Biochemist: Which surface does this minibinder cover on its target, a DUF952 domain-containing protein from Parachlamydiaceae?

The target is: MREESACPAYLYKIVSPESWGESLLRNQFVPSAPDTDFIHLATAAQLPQIVQKFWSNQDHIILKLLSNKLTGRLVYEANPGGTNKYYHLYEGSIPLEAVVDITVHAISP

The starting binder is: SEDDDMSDEEFEERLEELREEIRELAKETGEDADVALKNLEEMPNDEELRIRLRIIIKFFAFMQRRARRGNRKGFRGLRRIFRFLLRR

This is the structural model for those sequences.
Amino acid sequence: MREESACPAYLYKIVSPESWGESLLRNQFVPSAPDTDFIHLATAAQLPQIVQKFWSNQDHIILKLLSNKLTGRLVYEANPGGTNKYYHLYEGSIPLEAVVDITVHAISP
Amino acid sequence: SEDDDMSDEEFEERLEELREEIRELAKETGEDADVALKNLEEMPNDEELRIRLRIIIKFFAFMQRRARRGNRKGFRGLRRIFRFLLRR
Repeated sequence: MREESACPAYLYKIVSPESWGESLLRNQFVPSAPDTDFIHLATAAQLPQIVQKFWSNQDHIILKLLSNKLTGRLVYEANPGGTNKYYHLYEGSIPLEAVVDITVHAISP
Repeated sequence: SEDDDMSDEEFEERLEELREEIRELAKETGEDADVALKNLEEMPNDEELRIRLRIIIKFFAFMQRRARRGNRKGFRGLRRIFRFLLRR
């Protein structure tokens, strides 16, 4: 099956500080609750709207991932009921060695 | 909020802070600190370990700043993260 054309070299995942801490302790990425069937990933251009919509009132960490180190199947598709396309990772995981940088964000009260 | 951009000079400073924290933990346990200190001495020559350490240091500094807004000490979780930092 032909997938989309060239996948970006980097993809991003936004996590809570607690979730990232747990991932480090387990040496295994801990998926968020919405990531039951597949892992939701973002491009760099998509980050501002995701932060604004879901993370503006929470401390968060943006993981920068080498897409070629992800396991499983990447599909660029719209969420159900939506029109914007996002990368979804099926039947795979984020090995911690895929994380090449983090950006930390603390919010003000 | 502010992006956490770390220069090589800042990285080296925080690496020394981490080394000192490992020495303090060794006073309590003795076991993992000796291995951790040896691996940190060698880490600048291994690109993948250097990347991993930079991530840990950024996370540690961030958690330390968060703890200052509460009553927790900044390095309380470091002992549990040692296994990730030092696994090869």

Structural biologist: It covers a target helix running from Pro17 to Leu25 and the neighbouring strands that carry Ile61 and Val100 to His105. This patch is largely hydrophobic, with acidic residues around it. The binder lays its third helix across it, supported by its fourth. All structures and outcomes here are computed, and none has been checked by experiment.

Biochemist: With that binder as the baseline, what does the mutation I55V do?

Structural biologist: Binder Ile55, in the third helix, touches target Trp20 and Val99 through Ile102. By the model, this candidate is about as likely to bind. The shorter valine loses target Trp20 and Val100, apparently at little cost. The baseline changes only when a candidate beats it, so isoleucine stays.

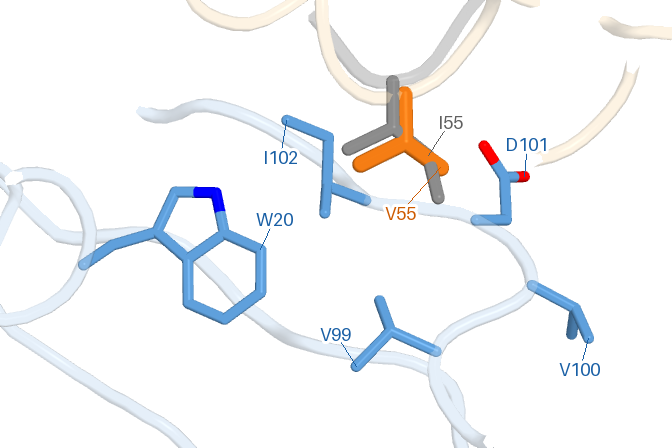
I55V is shown near target Trp20 and Val99 through Ile102, with the old side chain gray, the new one orange and the target blue. These views use one predicted model apiece and draw its polar contacts as dashes; only those that persist from model to model count as bonds in the text.

Biochemist: And S1T/I56L/R80K?

Structural biologist: Binder Ser1 grazes target His105, binder Ile56 has no steady partner, and binder Arg80 rests on target Leu25. The predicted chance of binding hardly moves. The new leucine brushes target Leu24, while lysine keeps the Leu25 contact, probably because its hydrocarbon stem resembles arginine's.

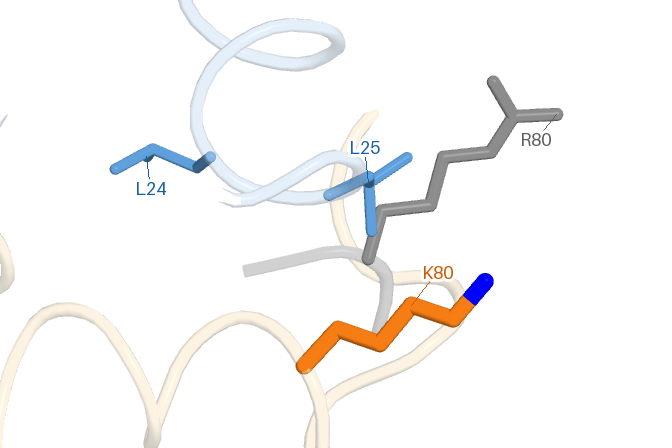
R80K is shown with target Leu24 and Leu25, the old binder overlaid on the new pose.

Biochemist: S1D/I55L changes the binder's tip and its contact with target Trp20 and the strand. What follows?

Structural biologist: The model finds it less likely to bind. Aspartate has no steady contact, and leucine loses target Trp20 and Val100. Valine loses those harmlessly, so the contacts don't explain the decline.

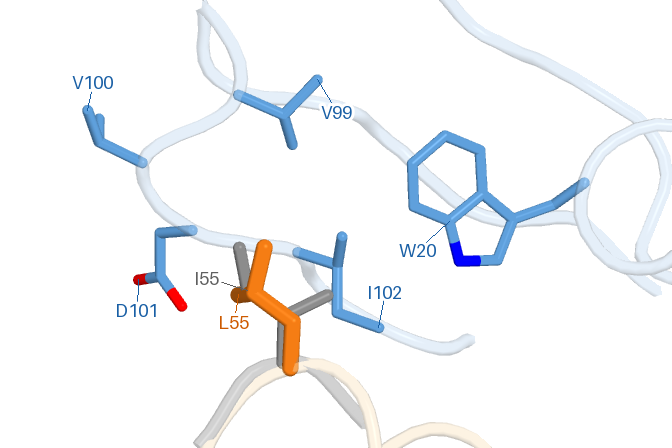
I55L appears with target Trp20 and Val99 through Ile102.

Biochemist: What about S1I/R65H?

Structural biologist: Binder Ser1 and Arg65 only skim target His105 and Val104, respectively. Predicted binding is essentially unchanged. Isoleucine still skims His105 and histidine brushes target Ala106, so both positions seem peripheral.

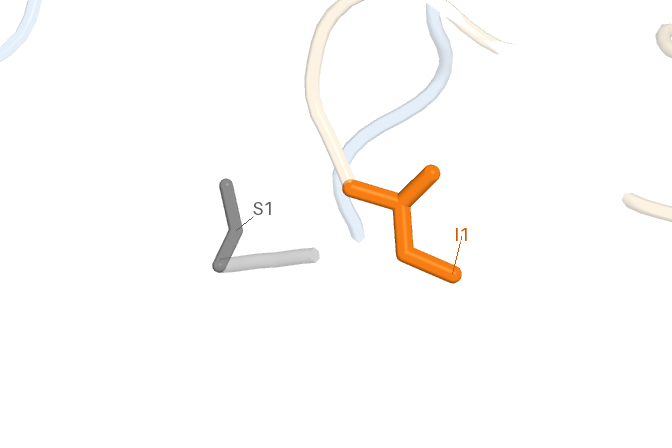
S1I is shown with the old binder overlaid on the new pose and no target residue close enough to draw.

Biochemist: How does R66I/R80N fare?

Structural biologist: Binder Arg66 lies against target Pro17 and forms salt bridges with target Glu18 and Asp59, while binder Arg80 meets target Leu25. The candidate comes out about level in the model. The bridges go and the Leu25 contact fades, but binder Ile66 and Met63 both meet Pro17, which may compensate.

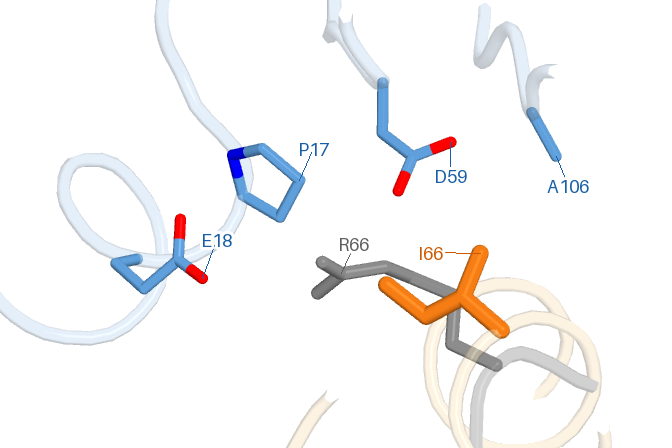
R66I appears with target Pro17, Glu18 and Asp59.

Biochemist: And I55K/R66G, where the old residues meet the target's Trp20 patch and its acidic Glu18 and Asp59?

Structural biologist: It is far less likely to bind, by the model, which finds no reliable placement for it. Lysine may bury a charge among hydrophobic groups and glycine may loosen the helix, but their effects can't be separated.

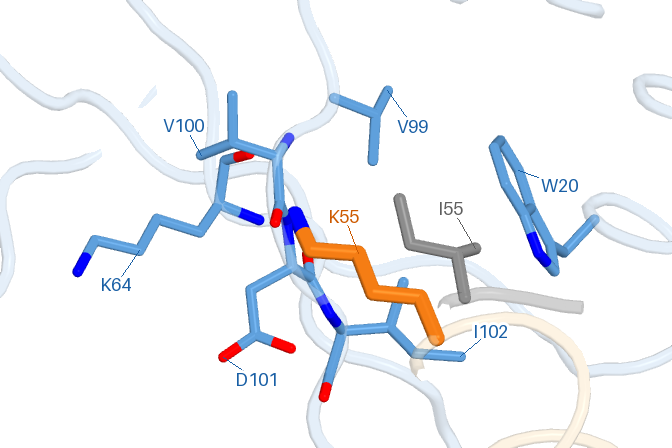
I55K is overlaid on the baseline pose near target Trp20, Lys64 and Val99 through Ile102.

Biochemist: What happens with S1Y/F59L/F62S?

Structural biologist: Besides the tip, this changes binder Phe59, which contacts target Trp20, Gly21, Leu24 and Ile61, and binder Phe62, which covers target Pro17, Asp59, Ile61 and Val104 through Ala106. The modelled likelihood of binding drops sharply. No dependable arrangement emerges, plausibly because smaller side chains cannot fill the space the rings occupy.

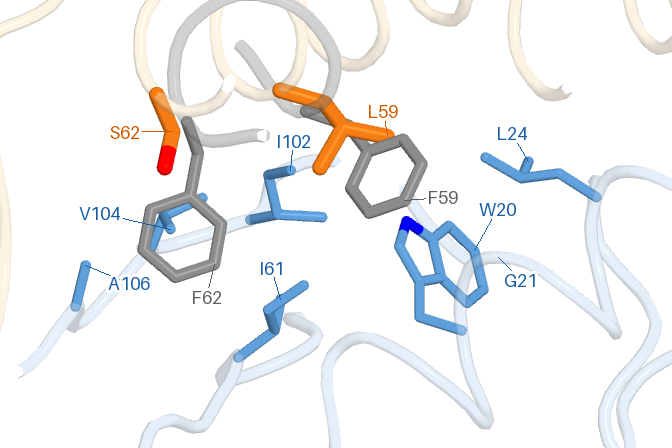
F59L/F62S is shown with target Trp20, Leu24, Ile61 and Val104.

Biochemist: And I51P?

Structural biologist: Binder Ile51, early in the third helix, touches target Val100. The model makes this candidate far more likely to bind, and it becomes the baseline. Proline has no steady target contact, but in the fourth helix binder Lys73 reaches target Glu18, and binder Arg80 meets target Gly21 and forms a salt bridge with Glu22. Proline is often tolerated near a helix's start and may adjust how the binder sits.

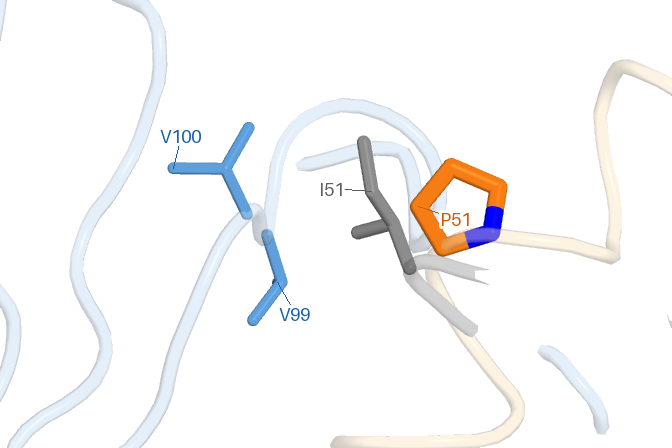
I51P appears beside target Val99 and Val100.

Biochemist: What does F59M do on that baseline?

Structural biologist: Binder Phe59 now touches target Pro17, Trp20, Gly21, Leu24 and Ile61. Binding becomes much less likely in the prediction. Methionine keeps only Trp20 and Ile61, suggesting that a flexible hydrophobic chain cannot replace the broad ring.

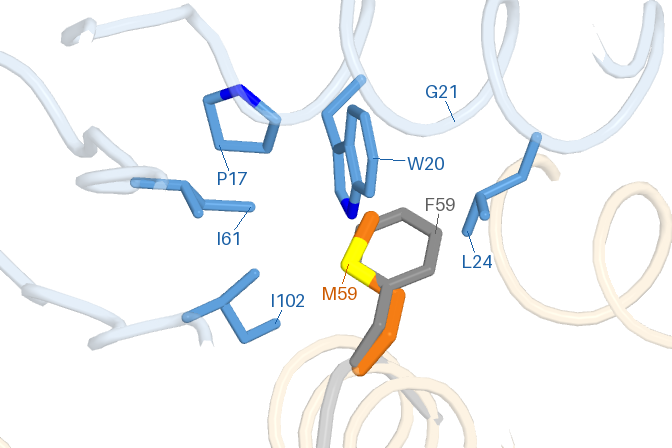
F59M is shown among target Pro17, Trp20, Gly21, Leu24 and Ile61.

Biochemist: How about F84H/R88T?

Structural biologist: Binder Phe84 leans on target Leu24, while the binder's terminal Arg88 has no steady partner. This one is less likely to bind, by the model. Histidine moves to target Leu25, which binder Arg83 and Arg87 no longer hold. The more polar ring may unsettle the fourth helix, though threonine could contribute.

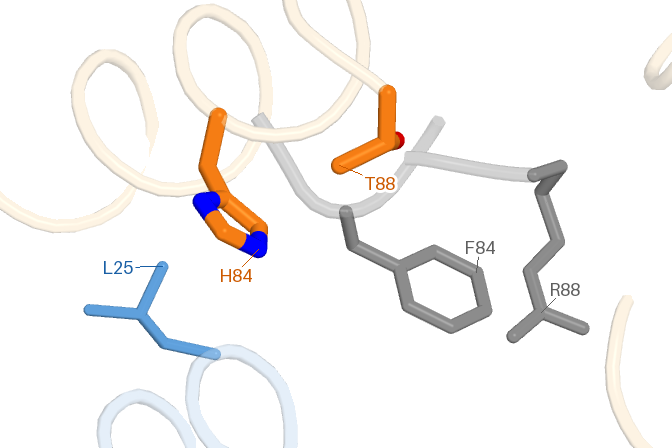
F84H/R88T is shown with target Leu25, the old binder overlaid on the new pose.

Biochemist: And K73R, where the binder's lysine lies against target Glu18?

Structural biologist: The predicted chance of binding falls. Arginine retains the charge and the Glu18 contact, while binder Arg66 loses target Pro17. The bulkier end group may disturb nearby packing, but that is uncertain.

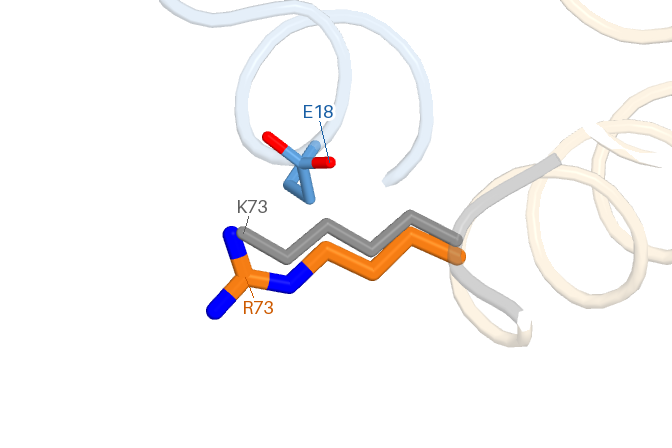
K73R appears beside target Glu18.

Biochemist: What comes of I55E/F62I/M63S?

Structural biologist: Binder Ile55 and Phe62 span the target's helix and strands, and binder Met63 grazes target Pro17. The model judges binding less likely. The binder shifts, its Lys58 losing a salt bridge to target Asp101 and its Phe59 losing target Trp20. The new isoleucine keeps only target Pro17 and Val104. Both the added charge and the missing ring could be responsible.

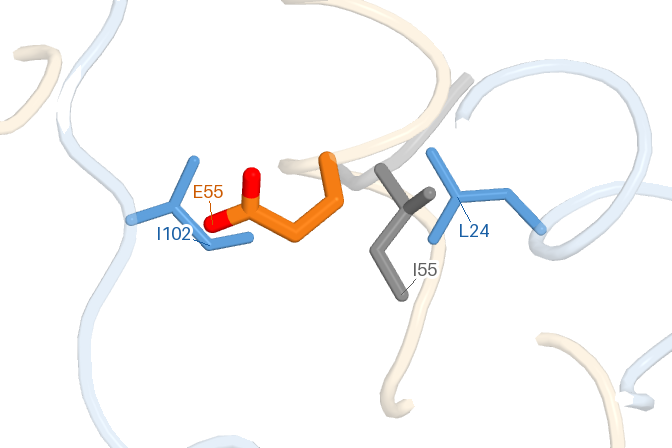
I55E is shown with target Leu24 and Ile102, the old binder overlaid on the new pose.

Biochemist: And R65M, at the binder's glancing contact with target Val104?

Structural biologist: It is neither more nor less likely to bind, by the model. Methionine just brushes target Ala106, again suggesting a peripheral position. Binder Lys73 gains a salt bridge to target Glu18 without evident benefit.

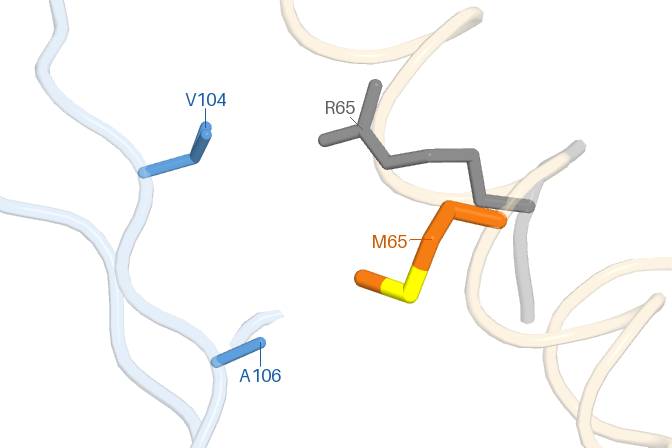
R65M appears with target Val104 and Ala106.

Biochemist: What about F62Q/R69K/F84Y?

Structural biologist: Binder Phe62 stretches from target Pro17 to Ala106, binder Arg69 skims target Pro109, and binder Phe84 meets target Leu24. Binding is predicted to be far less likely. Lysine and tyrosine roughly preserve their contacts, whereas glutamine keeps only target Val104. Losing the ring at binder position 62 is the likeliest cause, though it isn't isolated.

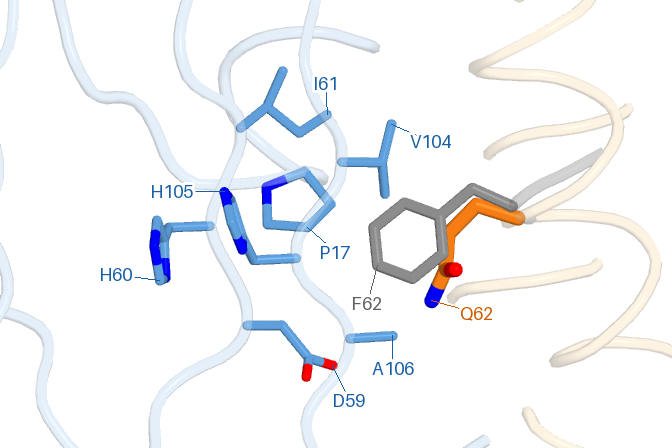
F62Q is shown among target Pro17, Asp59, Ile61, Val104 and Ala106.

Biochemist: And K58V/F59M?

Structural biologist: Binder Lys58 pairs with target Asp101 and lies along Ile102, while binder Phe59 sits against target Trp20 and its neighbours. The computed likelihood of binding falls steeply, leaving no trustworthy pose. F59M does great harm alone, so valine's share is unclear.

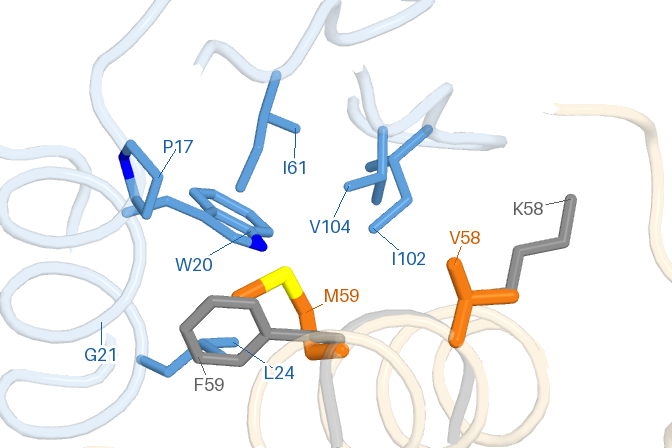
K58V/F59M appears with target Trp20, Leu24, Ile61 and Ile102.

Biochemist: How does I55L/M63E/R80Y do?

Structural biologist: Binder Ile55 meets target Trp20 and the strand, binder Met63 grazes target Pro17, and binder Arg80 contacts target Gly21, Glu22 and Leu25. The model sees little difference. Leucine keeps Trp20 this time, and tyrosine covers arginine's partners without the salt bridge, so packing may suffice there.

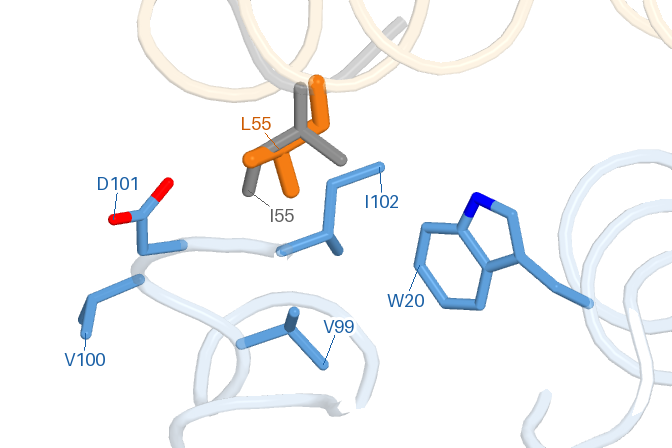
I55L is shown against target Trp20 and Val99 through Ile102.

Biochemist: And L49E/R52L?

Structural biologist: Early in the third helix, binder Leu49 has no steady partner and binder Arg52 hydrogen-bonds to target Asn27. This candidate is more likely to bind, by the model, and becomes the baseline. Glutamate only grazes target Lys69, and the new leucine has no steady contact. However, binder Arg50, Pro51 and Ile56 gain target Glu97, Val100 and Leu24, respectively, so the benefit may come from how the helix settles.

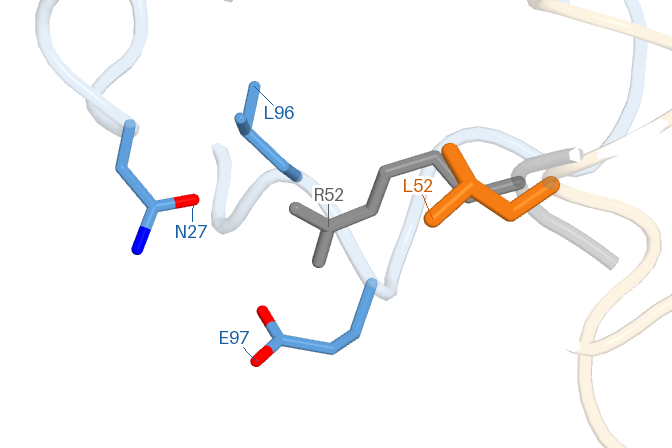
R52L appears with target Asn27, Leu96 and Glu97.

Biochemist: What about E49K/R50E, reversing the charges beside target Lys69 and Glu97?

Structural biologist: The predicted odds hold steady. The new lysine makes a backbone hydrogen bond with Lys69, while the glutamate scarcely reaches Glu97. These positions seem to have no strict charge requirement.

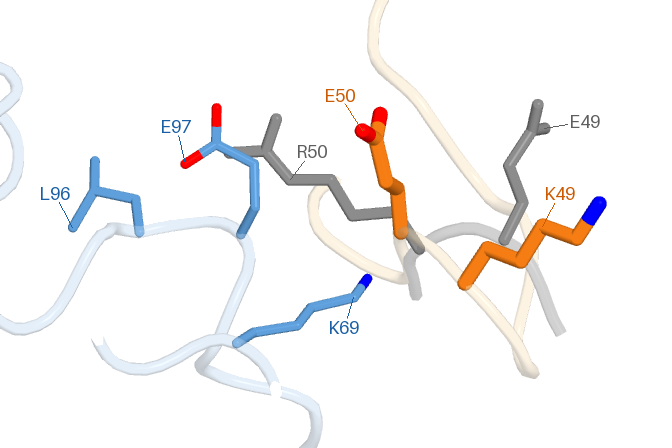
E49K/R50E is shown with target Lys69, Leu96 and Glu97.

Biochemist: And P44K/I55A/R83V?

Structural biologist: Binder Pro44, in the second helix, has no steady target contact. Binder Ile55 lies along target Val99 through Ile102, and binder Arg83 touches target Leu25. The model rates binding more likely, so these mutations are kept. Lysine stays off the target, valine retains Leu25, and alanine keeps target Asp101 and Ile102. Binder Leu52 now reaches target Trp20, perhaps because alanine leaves room, and binder Glu48 forms a salt bridge with target Lys69. No single mutation can take the credit.

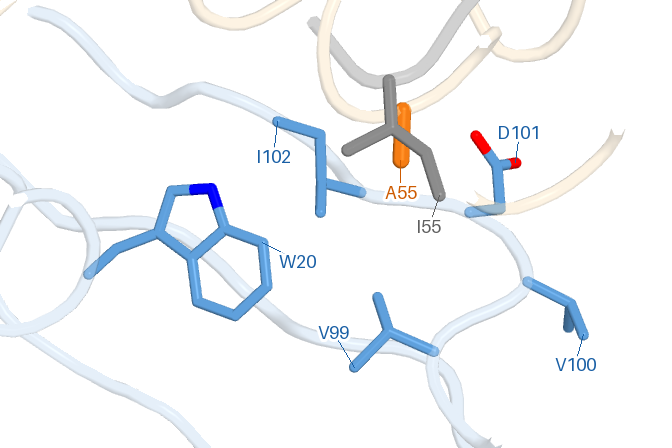
I55A appears with target Trp20 and Val99 through Ile102.

Biochemist: Which design is best overall?

Structural biologist: The one carrying P44K/L49E/I51P/R52L/I55A/R83V. By the model, it is far more likely to bind than the start, and its interface is confidently predicted.

Its sequence is: SEDDDMSDEEFEERLEELREEIRELAKETGEDADVALKNLEEMKNDEEERPLLRAIIKFFAFMQRRARRGNRKGFRGLRRIFVFLLRR

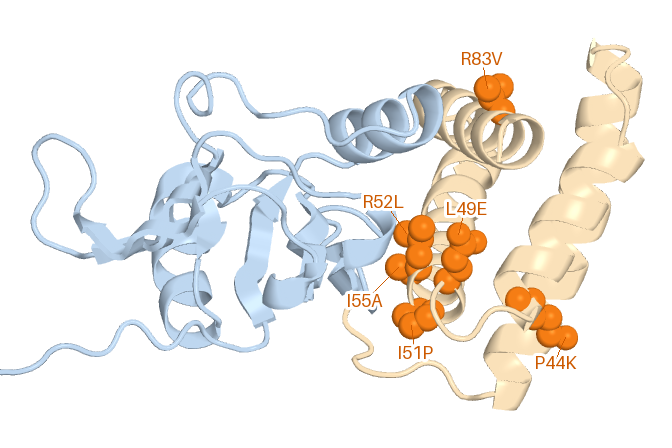
The whole final complex is shown with the target pale blue, the binder pale orange and the side chains that differ from the start as orange spheres.

Biochemist: So what does this target want from a binder?

Structural biologist: The predictions favor phenylalanine at binder positions 59 and 62, covering the surface around target Pro17, Trp20, Ile61 and Val104. The evidence is firmest at 59, which is also changed alone. Binder Leu52, Ile56 and Phe84 extend the hydrophobic cover over target Trp20 and Leu24. Around that core, binder Lys58, Arg66 and Arg80 pair with the target's acidic residues, although the bridges at 66 and 80 appear replaceable.

Elsewhere on the binder, the predictions favor proline at 51, lysine over arginine at 73, and a nonpolar residue at 55, which can be as small as alanine. They argue against giving up either central ring and, less certainly because other mutations come along, against a charge at 55 or histidine at 84.